User: The target is L-rhamnose mutarotase from an Acidobacteriota bacterium: MRQAFILTIRPGMEERYRETHRAVWPELIVEASRAGIRNHSSFVNGRTVFVYVEADNIDEANEKLMQVPIKLRWNKFMEDILEPGSTPLEEVFHMD

The starting design is a 63-residue minibinder: MTSKEKIIKVALMIMELLDIEDYDTKEESKSVFKKMKRIMKKNGLSKKEQREVLRRLGFDPIN

The predicted pose of the binder on its target:
């Protein structure tokens, strides 16, 4: 299962977003993998972030992550960097 | 109350919960998650509406 969405970086936080994502907390990466997240990529243009992620069940993976302290801390950490919320994207083409 | 108004109301309630609660341990984080689910259920949110609340709060994988 594939999912993509858009995040918006707060004005002036573009470099801060890049910095934090060059060194995503190792424990967060471990917990995301344990929750079933695979092939997670983030692409940035200006204040727009395009995120791509794969999992067998995205909703279940997110629910597992919401129960882990490091993810809740990451979300708190990102509050000053990202505008709230995301915009889901529709997949209109796929090739293996 | 419209679906959108319920979603916004519940998102605000959960934001307040997250500002007050401790989630330093796995047990605390699980407790917070149960409280979030209880709030959404008590306000009659469908699964689709619950996903929208979580999306508004930034509960995507690694954001």
């Amino acid at each position: 299962m594939r999912q993509a969405f858009i995040l918006t970086i707060r004005p002036g936080m573009e470099e801060r977003y890049r910095e934090t994502h060059r060194a995503v907390w190792p424990e967060l990466i471990v917990e995301a993998s344990r929750a079933g997240i695979r092939n997670h990529s983030s692409f940035v243009n200006g204040r727009t972030v395009f995120v791509y992620v794969e999992a067998d069940n995205i909703d279940e993976a997110n629910e597992k992550l919401m129960q882990v302290p490091i993810k809740l801390r990451w979300n708190k950490f990102m509050e000053d960097i990202l505008e709230p919320g995301s915009t889901p994207l529709e997949e209109v083409f796929h090739m293996d | 109350m419209t679906s959108k108004e319920k979603i916004i109301k519940v998102a605000l309630m959960i934001m307040e919960l997250l500002d007050i609660e401790d989630y330093d341990t796995k047990e605390e984080s699980k407790s917070v998650f149960k409280k979030m689910k209880r709030i959404m259920k008590k306000n009659g949110l469908s699964k689709k509406e619950q996903r929208e609340v979580l999306r508004r709060l930034g509960f995507d994988p690694i954001n």

Where do they meet?

Reply: The binder's tail, Gly58 to Asn63, lies among the target's strands and helices, reaching target Phe5, Leu7, His40 and Trp74. The binder's helices and a connecting loop cover a neighbouring surface around target Met66 and Leu72, with salt bridges to target Asp59, Glu63, Arg73 and Lys76. All structures and outcomes here are predictions rather than measurements, and may be mistaken. Each round mutates the parent, the best binder so far, and is compared with it.

User: What do p.Phe33Tyr and p.Asn63His do?

Reply: The design ranks far lower. Binder Asn63 hydrogen-bonds to target Tyr17, His21, Lys71 and Trp74, whereas histidine keeps only the His21 bond. That loss is a plausible cause, though Tyr33 in the second helix also gives up packing against target Glu63.

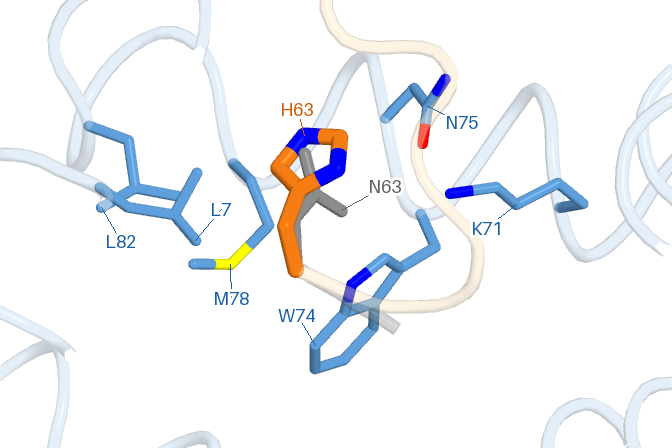
Binder p.Asn63His near target Lys71 and Trp74, with the old side chain gray, the new one orange and target residues blue. These views use one predicted model apiece and draw its polar contacts as dashes; only those that persist from model to model count as bonds in the text.

User: What about p.Arg51His with p.Ile62Ala?

Reply: This pair ranks lower. Binder Ile62 fills a largely hydrophobic pocket of target Val24, Leu28, Ala32, His40 and Trp74, and alanine reaches only His40. In the third helix, His51 replaces a salt bridge to target Asp59 with hydrogen bonds. Either change could contribute.

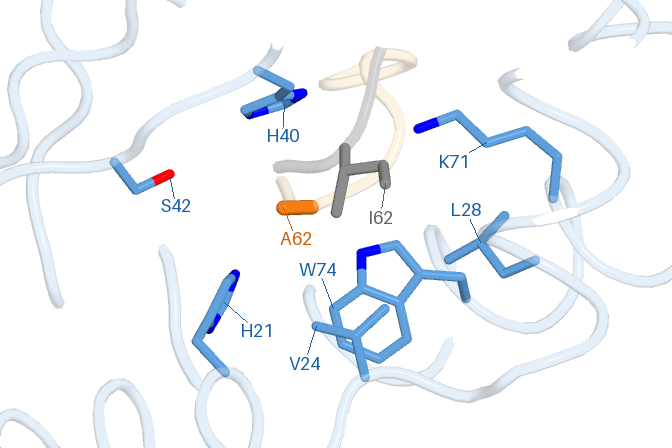
Binder p.Ile62Ala among target Val24, Leu28, His40 and Trp74.

User: And p.Met15Lys with p.Phe33Tyr?

Reply: It ranks higher and becomes the parent. Met15, in the first helix, has no stable partner, while lysine forms a salt bridge with target Glu79, albeit near the like charge of Lys76. Tyr33 stays against target Met66 and Gln67 and adds a hydrogen bond to Glu63. Neither mutation can take sole credit, but His63 now looks the likelier problem in the first round.

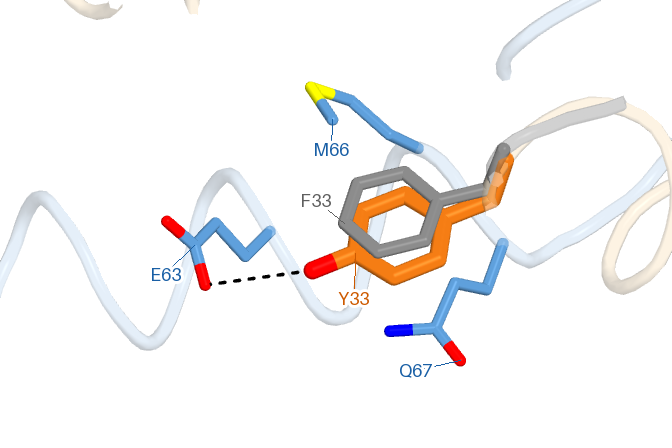
Binder p.Phe33Tyr beside target Glu63, Met66 and Gln67.

User: How do p.Tyr23His and p.Ile62Leu fare?

Reply: They rank lower than the new parent. In the binder's connecting loop, Tyr23 rests on target Leu72 and Arg73, and histidine keeps only Leu72. Leu62 loses target Val24 and Trp74, which suggests that the pocket is sensitive to branching as well as hydrophobicity.

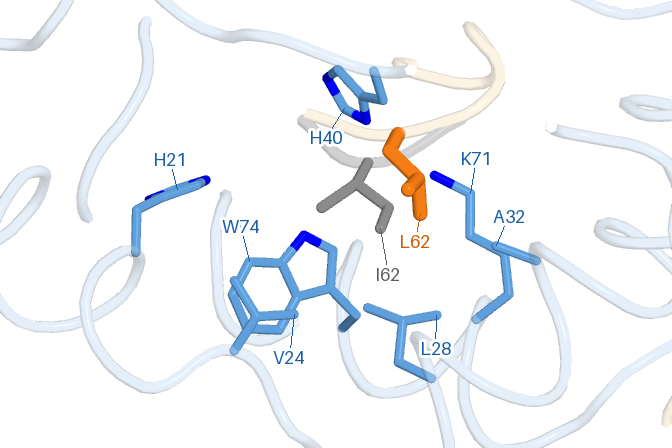
Binder p.Ile62Leu among target Val24, Leu28, Ala32 and Trp74.

User: What happens with p.Ser29Val and p.Ile62Glu?

Reply: The result ranks far lower. No reliable binding pose emerges, so new contacts cannot be read. Valine removes the hydroxyl that binder Ser29, in the second helix, offers the backbone of target Gln67. Glutamate would bring charge into the hydrophobic Ile62 pocket, which is probably costly.

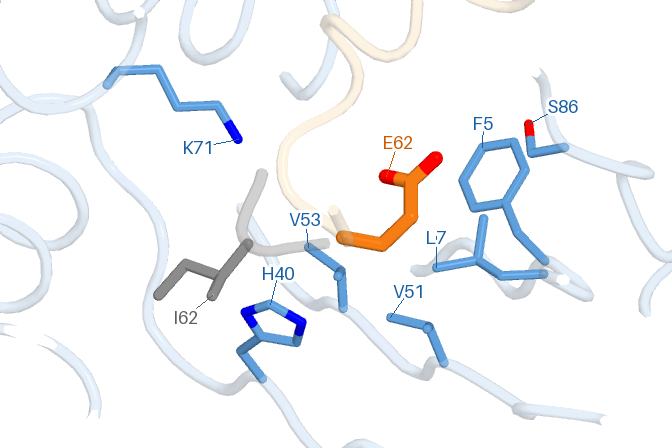
Binder p.Ile62Glu with target Phe5, His40 and Lys71.

User: And p.Arg51Lys with p.Leu57Asn?

Reply: This design ranks higher, so both third-helix mutations carry forward. Lys51 keeps the salt bridge to target Asp59 without arginine's packing, and residue 57 only grazes target Asn75 before and after. Binder Gly58 gains a backbone hydrogen bond to target Lys71, and Tyr33 settles against target Glu63. Lys15 loses both its attractive and its repulsive contact. These shifts offer no clear explanation for the gain.

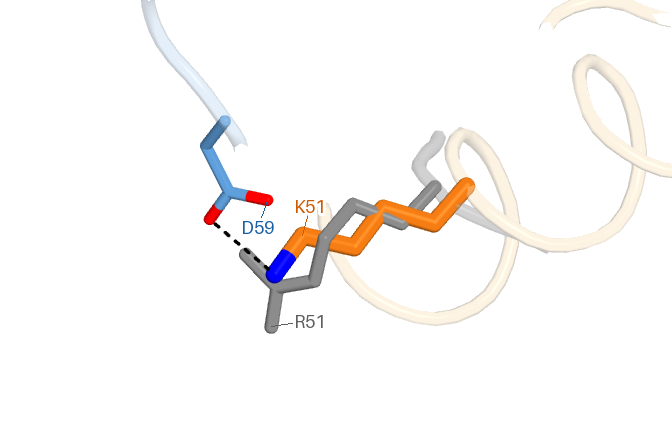
Binder p.Arg51Lys beside target Asp59.

User: What do p.Tyr23Leu and p.Lys30Leu give?

Reply: A design that ranks far lower. Leu23 keeps target Leu72 but trades packing on Arg73 for a backbone hydrogen bond, and binder Ser29 loses its bond to target Gln67. Residue 30 hardly meets the target in either form, so the missing aromatic ring is the more visible suspect.

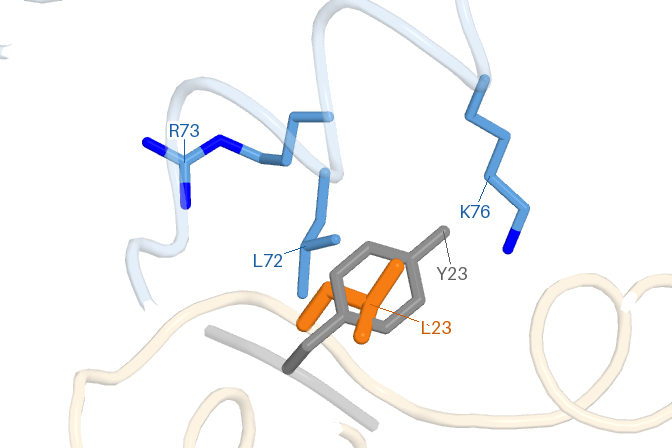
Binder p.Tyr23Leu near target Leu72, Arg73 and Lys76.

User: How about p.Gly58His and p.Pro61Trp?

Reply: Together they rank far lower. His58 adds contacts along target Leu82 to Gly85, but Trp61 gives up proline's packing on target Ile37 and Val53 and leans on Leu7. Binder Asn63 loses target Leu7 and Tyr17, so the added bulk may displace the tail's tip.

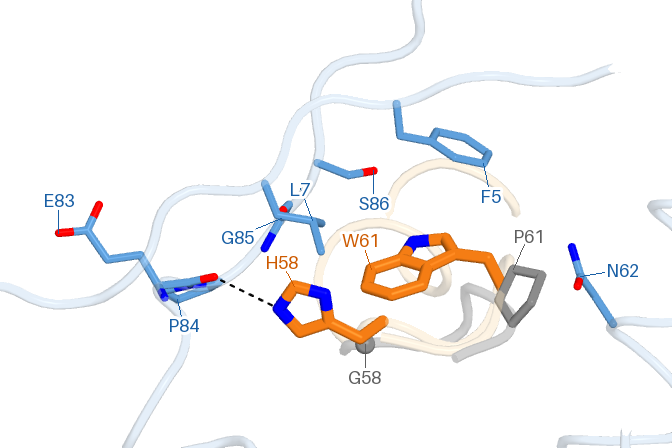
Binder p.Pro61Trp and p.Gly58His with target Phe5, Leu7, Pro84 and Gly85.

User: And p.Ser29Phe with p.Tyr33Lys?

Reply: That ranks far lower, with no trustworthy placement of the binder. In the parent, Ser29 sits against target Val68 and Pro69, where a phenyl ring may not fit. Lysine also removes the ring lying on target Met66, and this round cannot separate the two effects.

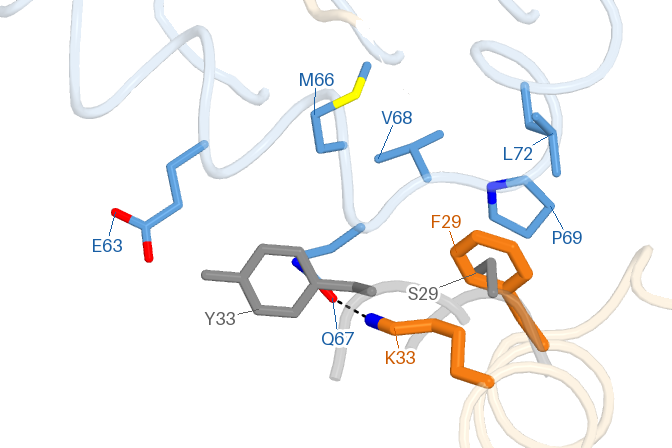
Binder p.Ser29Phe and p.Tyr33Lys with target Glu63, Met66, Val68 and Pro69.

User: What comes of p.Asp19Ser and p.Pro61Leu?

Reply: The rank is about level, and the parent stays. Ser19 drops the first helix's salt bridge to target Lys76, but also escapes the like charge of Glu79. Leu61 keeps target Ile37 and Val53 and exchanges Phe5 for Ile58 and Ala61. Gains and losses may cancel.

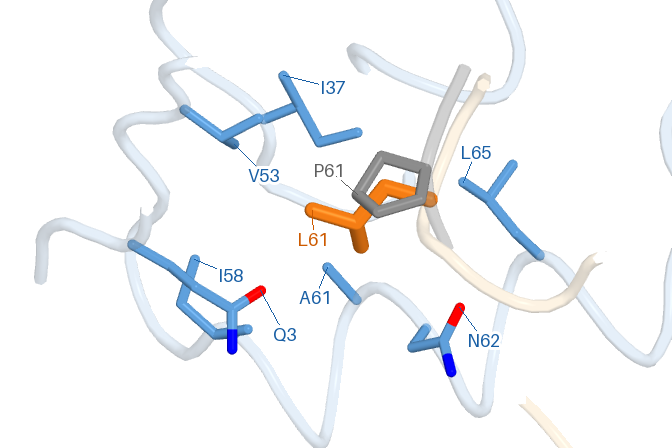
Binder p.Pro61Leu among target Ile37, Val53, Ile58 and Ala61.

User: What about p.Thr25Asn and p.Asn63Tyr?

Reply: The variant ranks far lower. Loop residue 25 only brushes target Pro69 either way. Tyr63 finds new partners, including target Asn75 and Met78, but loses the hydrogen bonds to Tyr17 and Lys71. As with histidine, a ring seems a poor substitute for asparagine's compact amide.

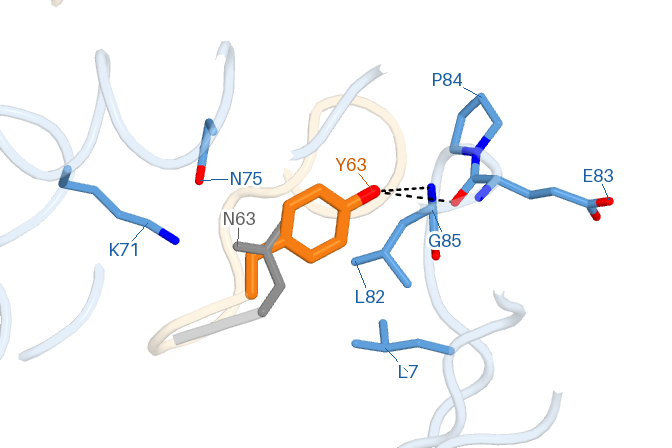
Binder p.Asn63Tyr near target Leu7, Lys71, Asn75 and Leu82.

User: And p.Met1Gln with p.Pro61Gly?

Reply: It ranks about the same and is not carried forward. Residue 1 has no lasting target contact in either form. Gly61 loses proline's packing, yet its backbone still bonds to target Lys71 and now also to Asn62. The proline ring therefore appears dispensable.

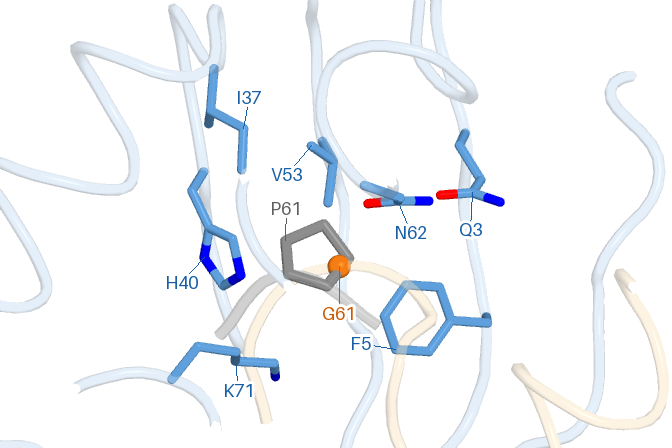
Binder p.Pro61Gly with target Phe5, Val53, Asn62 and Lys71.

User: How do p.Leu18Asp and p.Phe59Arg compare?

Reply: They rank far lower. Binder Phe59 lies on target Met66 and Leu72, a nonpolar patch that arginine scarcely engages, and binder Tyr33 loses its hold on target Glu63. Lost hydrophobic packing is a likely cause, although Asp18, at the fringe of the interface, could also unsettle the first helix.

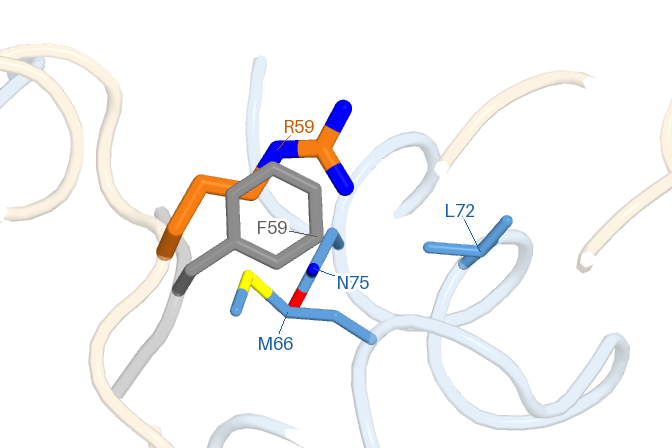
Binder p.Phe59Arg near target Met66, Leu72 and Asn75.

User: What do p.Tyr23Phe and p.Ser29Thr do?

Reply: The rank hardly moves, so the parent remains. Phe23 keeps target Leu72 and Arg73 and adds Lys76, suggesting that tyrosine's hydroxyl matters little. Thr29 lacks serine's hydrogen bond but nestles against target Gln67, Val68, Pro69 and Leu72.

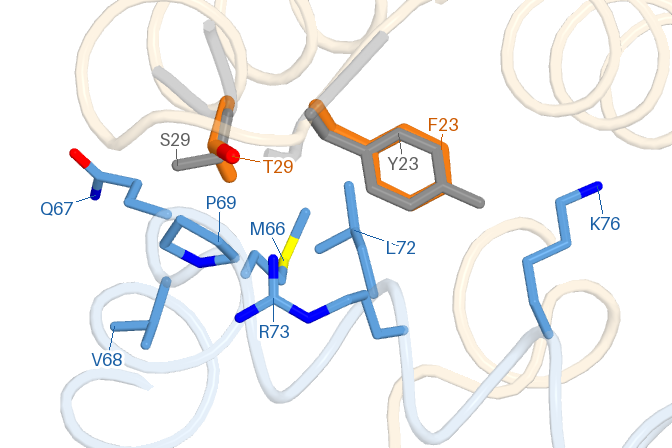
Binder p.Ser29Thr and p.Tyr23Phe with target Gln67, Pro69, Leu72 and Arg73.

User: And p.Tyr23Leu with p.Pro61Tyr?

Reply: This combination ranks far lower. Leu23 again fails to pack against target Arg73. Tyr61, like tryptophan, leaves target Ile37 and Val53 for Leu7, and binder Asp60 loses target Phe5 and Lys71. Both mutations resemble earlier setbacks, and neither is isolated.

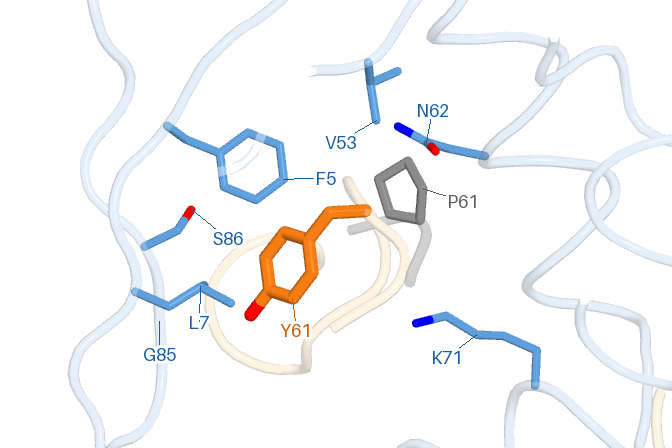
Binder p.Pro61Tyr among target Phe5, Leu7, Lys71 and Ser86.

User: What happens with p.Tyr23Arg and p.Arg55Leu?

Reply: The design ranks far lower. In the third helix, Leu55 keeps target Pro88 and adds Phe5 and a backbone bond to Ser86. However, Arg23 holds only target Leu72, and binder Asp19 loses its salt bridge. A positive charge may be unwelcome near target Arg73 and Lys76.

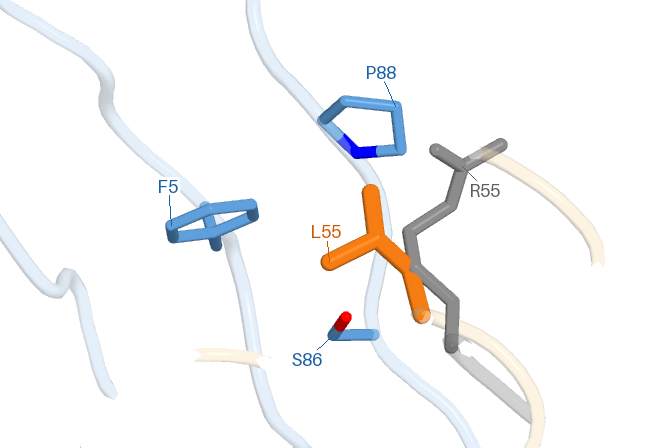
Binder p.Arg55Leu beside target Phe5, Ser86 and Pro88.

User: How about p.Ser29Phe with p.Pro61Lys?

Reply: These rank far lower, and the pose is too uncertain to interpret. Both designs with Phe29 behave this way, consistent with crowding there. Lys61 might add to the trouble by bringing charge toward target Phe5, Ile37 and Val53.

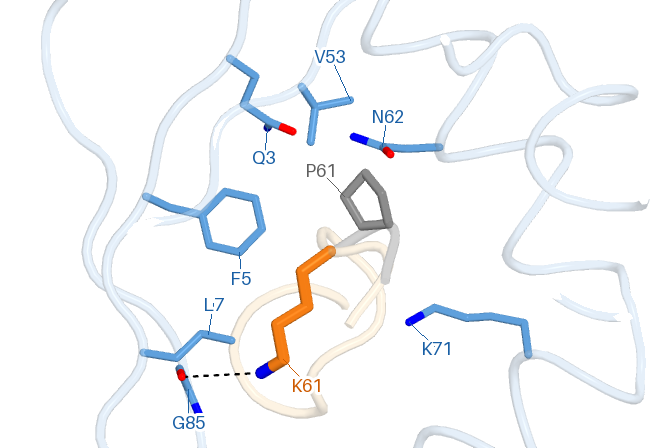
Binder p.Pro61Lys with target Phe5, Val53 and Lys71.

User: And p.Arg55Glu with p.Phe59His?

Reply: The pair ranks far lower. Glu55 loses target Pro88 and makes only glancing contact. His59 keeps target Met66 and hydrogen-bonds to Asn75, but lets go of Leu72. This fits a preference for a nonpolar ring at 59, though Glu55 may share the blame.

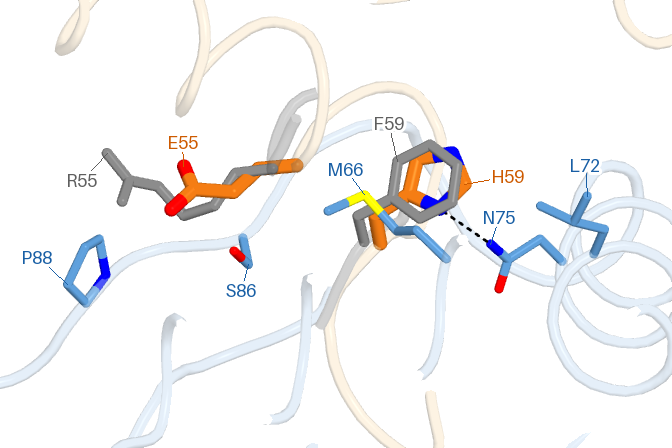
Binder p.Phe59His and p.Arg55Glu with target Met66, Leu72, Asn75 and Pro88.

User: What do p.Tyr33Lys and p.Pro61Val give?

Reply: Roughly a tie, which leaves the parent in place. Lys33 preserves tyrosine's packing on target Glu63, Met66 and Gln67 and forms a salt bridge with Glu63. Val61 touches target Phe5 and Val51 and keeps the backbone bond to Lys71. Tolerance of Lys33 here points to Phe29 as the main problem in their earlier pairing.

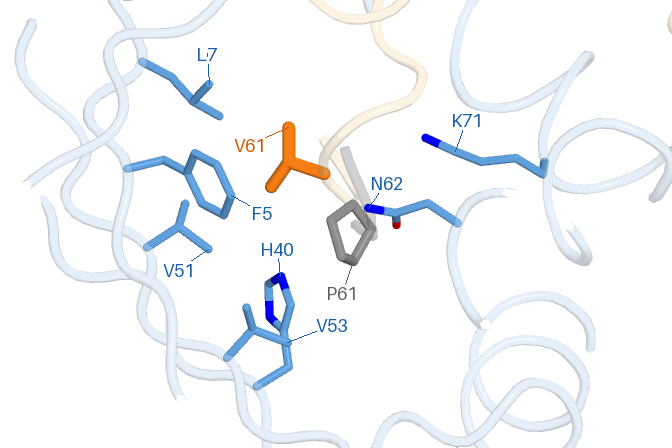
Binder p.Pro61Val among target Phe5, Val51 and Lys71.

User: Which design is best overall?

Reply: The one carrying p.Met15Lys, p.Phe33Tyr, p.Arg51Lys and p.Leu57Asn. It ranks far higher than the start, and its interface is predicted with confidence. Its sequence is: MTSKEKIIKVALMIKELLDIEDYDTKEESKSVYKKMKRIMKKNGLSKKEQKEVLRRNGFDPIN

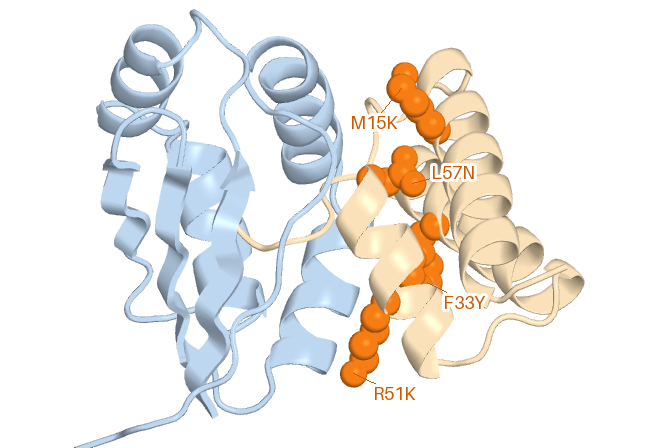
The final complex, with the target pale blue, the binder pale orange and side chains that differ from the start as orange spheres.

User: What does this target want from a binder?

Reply: Since the mutations come in pairs, the preferences at single positions are inferences. The predictions favor a tail with Phe59 covering target Met66 and Leu72, Ile62 filling the pocket by target Leu28 and Trp74, and Asn63 hydrogen-bonding to target Tyr17, His21, Lys71 and Trp74. Every design that alters one of these three ranks lower. Binder position 61 is more forgiving, accepting proline, glycine, valine or leucine.

Outside the tail, they favor tyrosine or phenylalanine at binder position 23, against target Leu72 and Arg73, and a small serine or threonine at binder position 29. The target's acidic Glu63 and Asp59 suit hydrogen-bond donors or positive charges on the binder, such as tyrosine or lysine at 33 and lysine at 51.

The predictions argue against bulk at binder position 29, large aromatics at 61, rings at 63, and charged or polar replacements at 59 and 62. Extra contacts do not appear to repay disturbing the fit of the tail.